# A minibinder at the surface of a flavin reductase

The target was a flavin reductase family protein from Gemmatimonadota, possibly a single domain of it: MAVAPAVFRHVLGHLAGGVTVVTTRDDAGRHHGLTATAVCSVSLDPPLVLASLEREANTHGIIERSGVFALNFLADTEREVAVRFATTPDDKFQDLAVTTAHTGSPLLQGAVAWCDCVVVKSVEAGDHTVFIGRVEAAEVRRPEEPRPLVHYAGRWATLCD

The starting design was a helical minibinder of 93 residues: SEYLEELIEEVLENIYESYGEEGYEIVEEALEDFIEKFGKSKKVLEYAFIFVESSFDILIDDGDISLEVFKRKIMKDYDDLSEELEKVLEKER

The predicted pose of the binder on its target:
Amino acid sequence: MAVAPAVFRHVLGHLAGGVTVVTTRDDAGRHHGLTATAVCSVSLDPPLVLASLEREANTHGIIERSGVFALNFLADTEREVAVRFATTPDDKFQDLAVTTAHTGSPLLQGAVAWCDCVVVKSVEAGDHTVFIGRVEAAEVRRPEEPRPLVHYAGRWATLCD
Amino acid sequence: SEYLEELIEEVLENIYESYGEEGYEIVEEALEDFIEKFGKSKKVLEYAFIFVESSFDILIDDGDISLEVFKRKIMKDYDDLSEELEKVLEKER
């Protein structure tokens, strides 16, 4: 028998994760996004990343349709942004400055780094879809060692020196 | 123990900050019912901590979902952990 969801989350929460906002845009050009930690690099050649998103999430269906997404890596000072994108308010982007690069997916101005991606493969995996994206553009905005926002065991954290 | 109670309160505060009052009330009410049903032993508090931690992690892992979906997942976690805890407590008799 498989482990219960609560036990699964309890164990996996001990894999410390950098907090990311995954963003996309819909056919009308409206911006969407969600907070996630299930992201990682996949390949250097071609340059691929993945994001694993729950199929019941609103942003999931939008990415399926748009075929694009961006990863926005949050700084420790952006806890309020992480909270905003982790819930379903109508105004997630209110008073947030964004830019775009190649796909139209919004790039959060406050993020420490970002990847702008085109979906090249999607894999259904249980109650999630793994979106594999080719990185069309990427930038580290603040290379002077900004501290990342981290999730660990039901808590927000960062790095210590 | 007092250490576990402090951890539970920390996670509940994070849930309030993330899900607002409605989401917090769903989790807090279920937690109170859990403690009332099973008592406040160290073993029960360990399971209560797993419950609240898992509730917060729904936000991070399954964000951008409706409050109704969140409540459904919370109640499944409650049922699963209650069933497991009942078995554990019966063996300790």

All structures and effects on binding described here came from a computational model's assessment of the interface, and none was measured.

The binder's third helix lay across two parts of the target: a helix bearing Ala6, Arg9 and His10, and a segment running from His151 to Trp156. Its first helix reached target Gly154, Arg155 and Arg79, while the loop after its third helix placed Asp64 among target Leu34, Asn58, Thr59 and Lys92. Each variant was made from, and compared with, the best design so far, called the reference.

## The first helix and the area around target Arg9

Asn14→Asp, in the binder's first helix, left predicted affinity about the same, and the starting design remained the reference. The amide had formed a hydrogen bond with the backbone of target Gly154, whereas aspartate only grazed target Arg79 and Trp156. New packing elsewhere, including binder Phe56 against target Arg155, may have compensated.

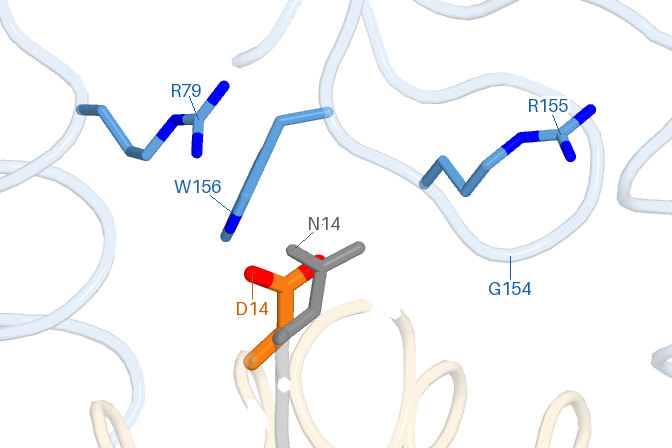
Asn14→Asp, with the old side chain in gray, the new one in orange, and target Arg79, Gly154, Arg155 and Trp156 in blue. Each close-up shows one of several predicted models, with close polar atoms joined by dashes; some don't hold up in repeat predictions, and the text doesn't count them.

A variant combining Ser54→Gly, Asp62→Phe and Glu84→Leu scored below the reference. Ser54, in the third helix, had rested against target Ala6 and hydrogen-bonded to Arg9, and glycine did neither. In the loop, Phe62 kept contact with target Glu54 and added His128, while position 84 in the fourth helix stayed peripheral. The missing serine was a plausible cause, though this variant did not isolate it.

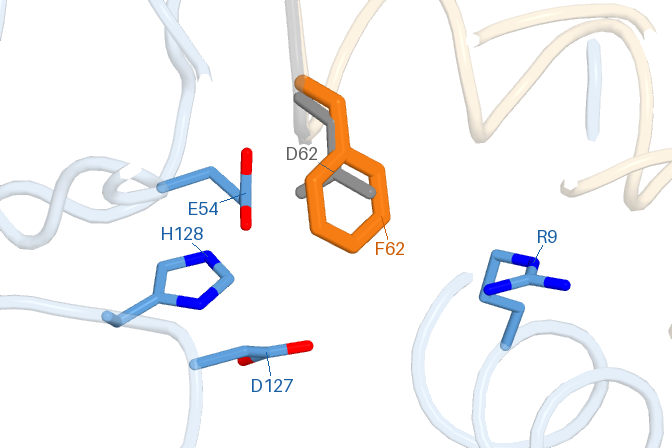
Asp62→Phe, with target Arg9, Glu54, Asp127 and His128.

Predicted affinity fell with Glu10→Asp and Asp80→Asn. Shortening the acid in the first helix removed its contact with target Arg155. In the fourth helix, Asp80 had lain against target Ala4, but the neutral amide only brushed Ala4 and Pro5. Either change could have been responsible.

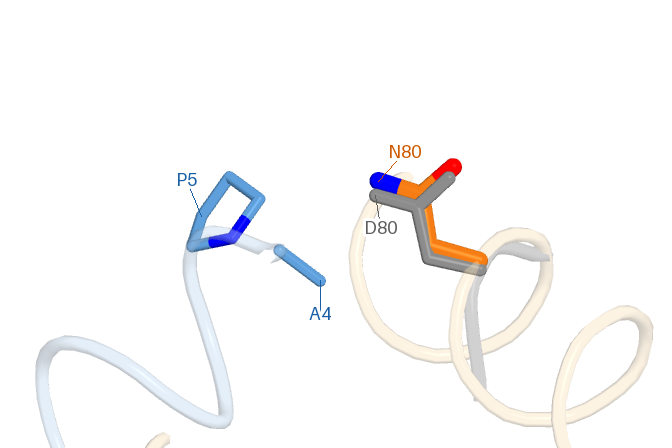
Asp80→Asn beside target Ala4 and Pro5.

Leu7→Lys scored above the reference and was carried forward. Neither side chain at this first-helix position touched the target consistently, so direct contacts did not explain the gain. The effect may have been indirect: binder Asn14 and Phe56 now met target Arg155, and binder Asp57 gained a hydrogen bond to the backbone of target Gly154.

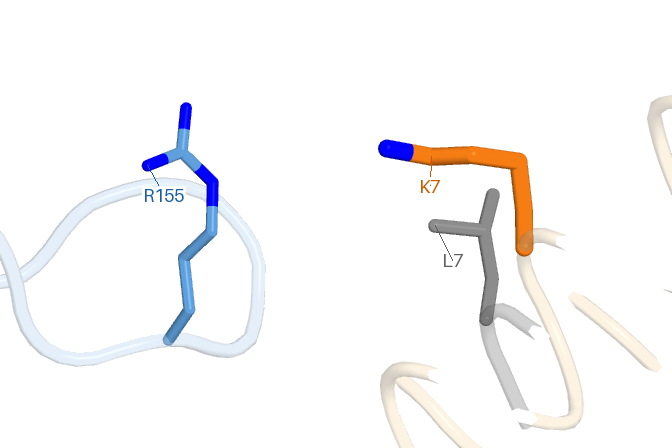
Leu7→Lys, with target Arg155.

## The third helix and its flanks

With Ser54→Gly alone, the binder was predicted to bind more weakly. Serine had hydrogen-bonded to target Arg9 through both side chain and backbone, and had fitted against Ala6; glycine kept only glancing contact with them. Loss of the hydroxyl and glycine's low helix propensity could both have contributed.

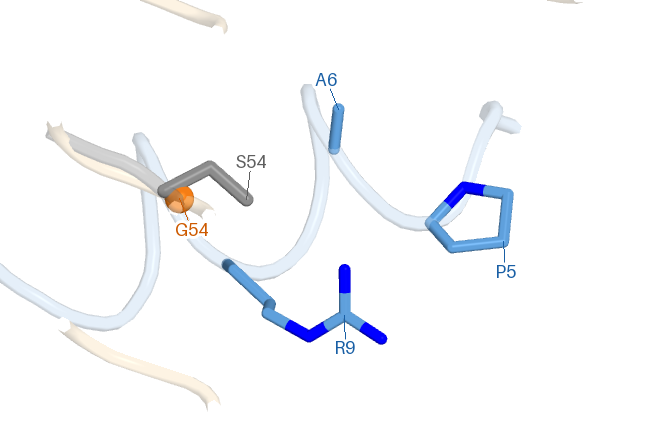
Ser54→Gly opposite target Pro5, Ala6 and Arg9.

Asn14→Gln together with Phe56→Ser brought a predicted loss. The ring of Phe56, on the third helix, had covered target His151, Gly154, Arg155 and Trp156. Serine reached only Gly154, although it hydrogen-bonded to that backbone. Gln14 stayed against target Arg155 but bonded to the backbone of Trp156 in place of Gly154. The lost aromatic surface seemed the likelier cause, but the mutations were not separated.

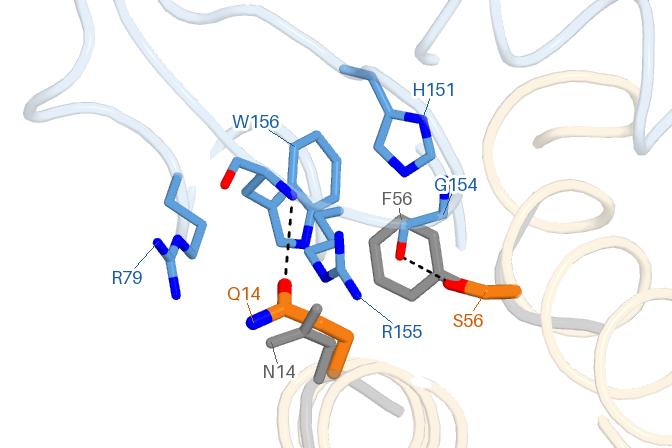
Phe56→Ser and Asn14→Gln, with target Arg79, His151, Gly154, Arg155 and Trp156.

The variant with Ser54→Gln and Asp80→Met was far less likely to bind, by the model. The binder could not be placed reliably, so there were no new contacts to interpret. Because Asp80 was marginal in the reference and Ser54 sat close against target Ala6 and Arg9, crowding by the longer glutamine was one possible explanation.

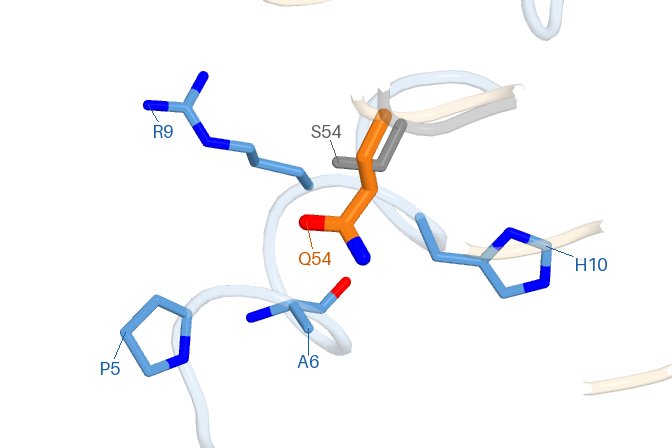
Ser54→Gln, with target Pro5, Ala6, Arg9 and His10.

Glu17→Ala, Ile50→Phe and Asp61→Glu together scored far below the reference. Alanine removed the first helix's salt bridge to target Arg79. In the third helix, Ile50 had spanned target Ala6 and His10, but the bulkier phenylalanine retained only His10. Position 61 left target Arg9 for a faint contact with His128. Binder Ser18 also lost its hydrogen bond to target Trp156, and no single mutation could be blamed.

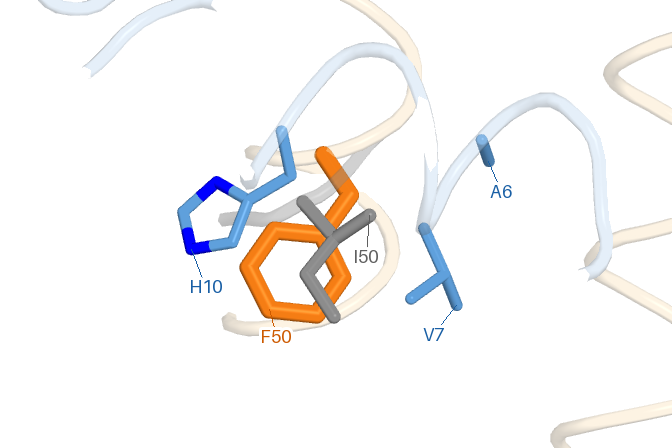
Ile50→Phe beside target Ala6, Val7 and His10.

## Target His10, Gly154 and the binder's loop

Glu53→Asp, Asp57→Tyr and Asp64→Gly scored level with the reference and were not retained. In the third helix, Asp53 kept the hydrogen bond to target His10 and added one to the backbone of Gly154. Tyr57 exchanged the aspartate's hydrogen bonds to target His151 and Gly154 for broad packing over Arg9, Leu12, Gly13 and His151. In the loop, Gly64 preserved a backbone hydrogen bond with target Ala86 but gave up Leu34, Asn58 and the salt bridge to Lys92. Gains on the helix may have offset losses in the loop.

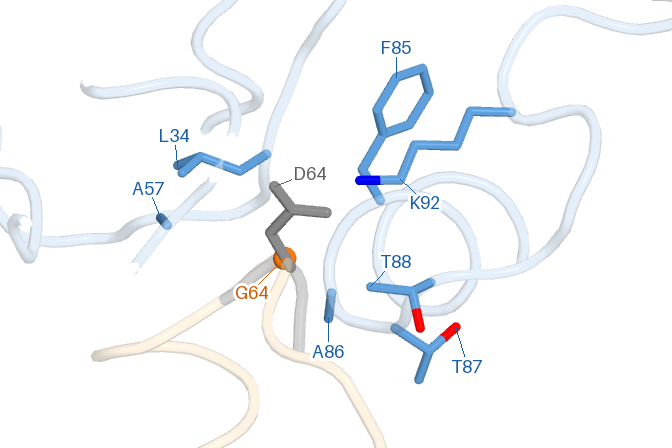
Asp64→Gly among target residues including Leu34, Ala86 and Lys92.

When Asn14→Asp was made in the design carrying Lys7, predicted affinity fell. Here asparagine had both bonded to the backbone of target Gly154 and leaned on Arg155, and aspartate scarcely reached either. The same mutation had been neutral in the starting design, perhaps because there had been no Arg155 contact to lose.

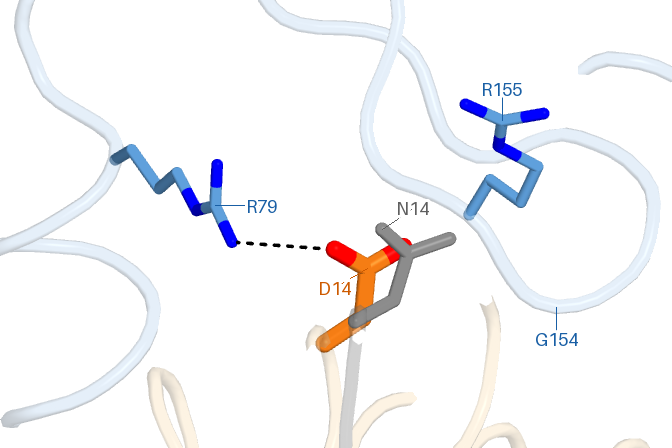
Asn14→Asp, with target Arg79, Gly154 and Arg155.

Glu53→Leu made the binder less likely to bind, by the model. Leucine remained against target Ala153 but could not replace the carboxylate's hydrogen bond to His10, and binder Asp57 lost its bond to target Gly154. This suggested that position 53 served as a polar partner for the histidine.

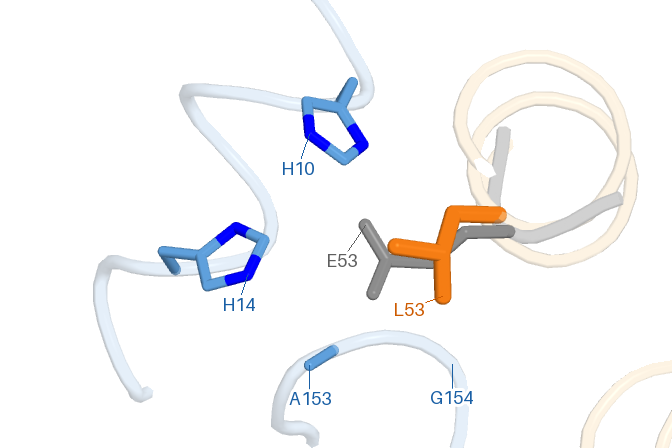
Glu53→Leu near target His10, His14, Ala153 and Gly154.

The combination of Glu53→Asp, Asp57→Tyr and Asp61→Gly was predicted to bind more tightly and became the reference. Asp53 again bonded to both target His10 and Gly154, and Tyr57 again replaced polar contacts with a ring laid across target Arg9, Leu12, Gly13 and His151. Gly61 gave up contact with target Arg9, which formed a salt bridge with binder Asp62. The earlier variant with Asp53 and Tyr57 had only matched the reference, so the difference lay in keeping Asp64, introducing Gly61, or both.

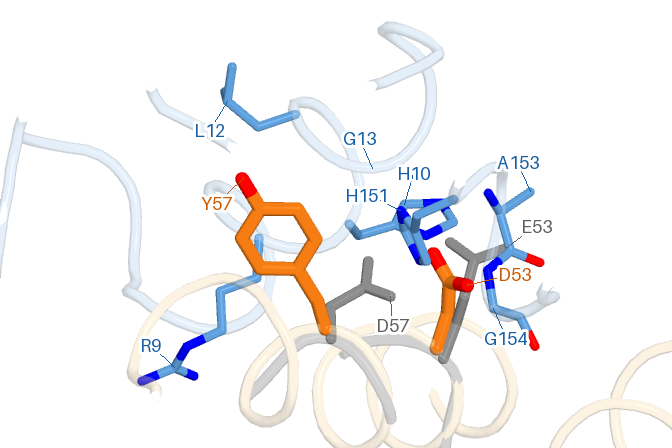
Asp57→Tyr and Glu53→Asp, with target residues including Arg9, His10, Leu12, Gly13, His151 and Gly154.

## The outer parts of the interface

Asn14→Asp paired with Phe34→Met produced a large predicted loss. Aspartate traded the hydrogen bond to target Gly154 for faint contacts, and binder Ser18 lost its bond to target Trp156. Position 34, in the second helix, had no stable contact with the target before or after. Methionine might have disturbed the binder's own packing, but the contacts could not apportion the loss.

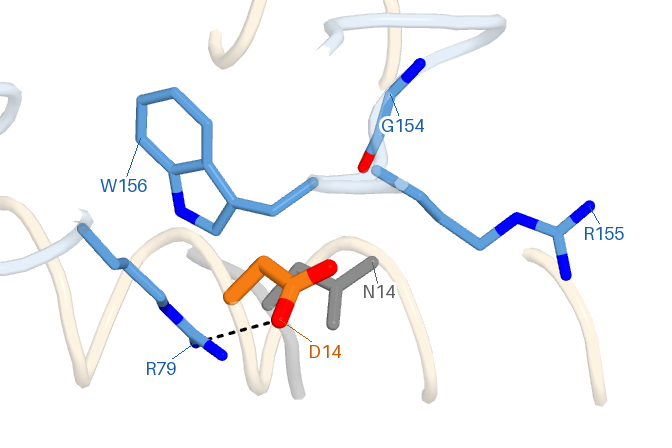
Asn14→Asp beside target Arg79, Gly154, Arg155 and Trp156.

With Asp53→Ala, Asp62→Ser and Asp64→Gly, predicted affinity fell sharply. Ala53 could not maintain the hydrogen bonds to target His10 and Gly154. Ser62 replaced a like-charge approach to target Glu54 with a hydrogen bond, but forfeited the salt bridge to Arg9. Gly64 kept only its backbone bond with target Ala86, losing Leu34, Asn58, Thr59 and Lys92. Removing these carboxylates together probably cost too much of the polar network.

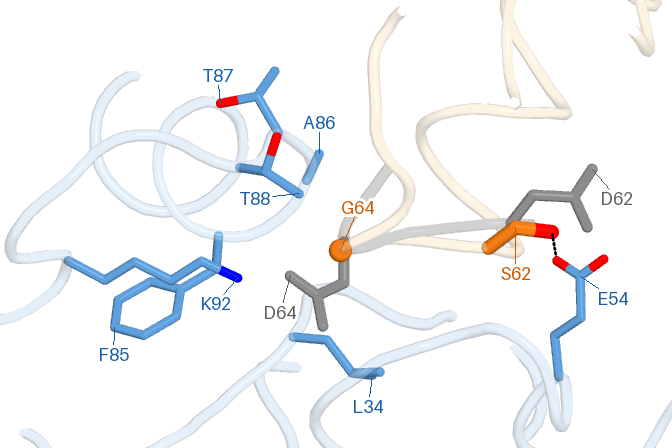
Asp64→Gly and Asp62→Ser, with target residues including Leu34, Glu54, Ala86 and Lys92.

Glu17→Ile with Phe49→Ser gave a predicted gain, and both were kept. Position 17 exchanged its salt bridge to target Arg79 for nonpolar contact with Val83, and binder Glu10 took over the arginine. Binder Lys7 now lay against target Arg155 and bonded to the backbone of Ala153. In the third helix, Ser49 lost the phenylalanine's contact with target His10, and the hydrogen bonds from binder Asn14 to target Gly154 and from binder Ser18 to target Trp156 also disappeared. A reseated first helix may have outweighed these losses, although neither mutation was tested alone.

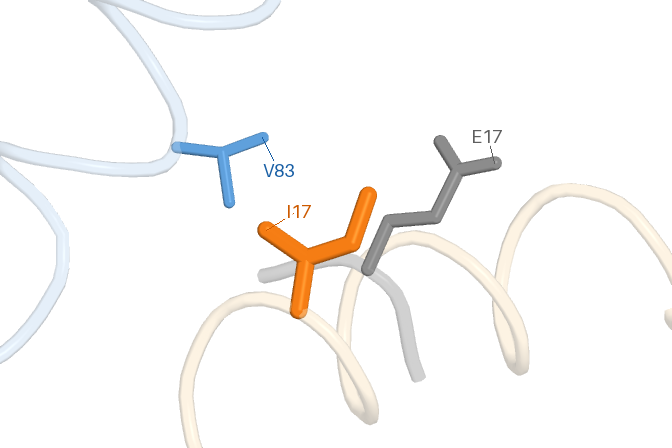
Glu17→Ile beside target Val83, with the old binder laid onto the new pose.

## What the target favored

This last variant was the best design, scoring far above the start with a confidently predicted interface: SEYLEEKIEEVLENIYISYGEEGYEIVEEALEDFIEKFGKSKKVLEYASIFVDSSFYILIGDGDISLEVFKRKIMKDYDDLSEELEKVLEKER

It carried Leu7→Lys, Glu17→Ile, Phe49→Ser, Glu53→Asp, Asp57→Tyr and Asp61→Gly.

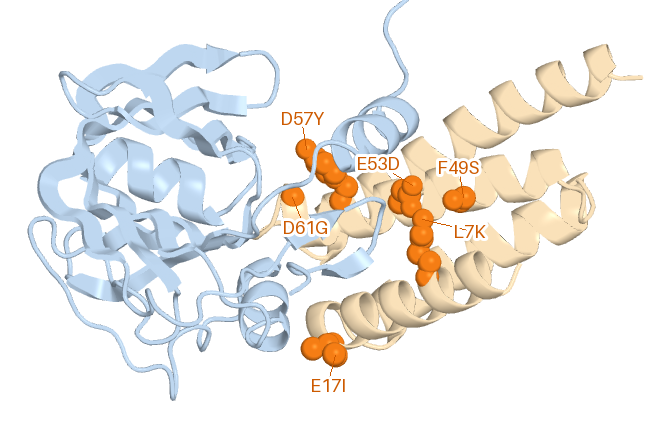
The final complex, with the target in pale blue, the binder in pale orange and the side chains that differ from the start as orange spheres.

The predictions favored a third helix that combined short polar side chains with aromatic rings. Single mutations supported serine at binder position 54, facing target Arg9, and a hydrogen-bonding acid at 53, facing target His10. Combined mutations pointed, less directly, to Phe56 over the target's His151 to Trp156 segment, Tyr57 across target Arg9, Leu12 and Gly13, and Ile50 against target Ala6 and His10.

Around that core, the model favored a loop aspartate at 64 engaging target Asn58, Thr59 and Lys92. The preferred first helix offered Lys7 near target Ala153, Glu10 for target Arg79 and Arg155, a neutral Asn14 beside target Trp156, and a nonpolar Ile17 against target Val83. The predictions argued against glycine at 54, leucine at 53 and, once Lys7 was present, aspartate at 14. With less certainty, they also disfavored extra bulk at 50 or 54, removal of the ring at 56, and stripping the acids from the helix and loop together.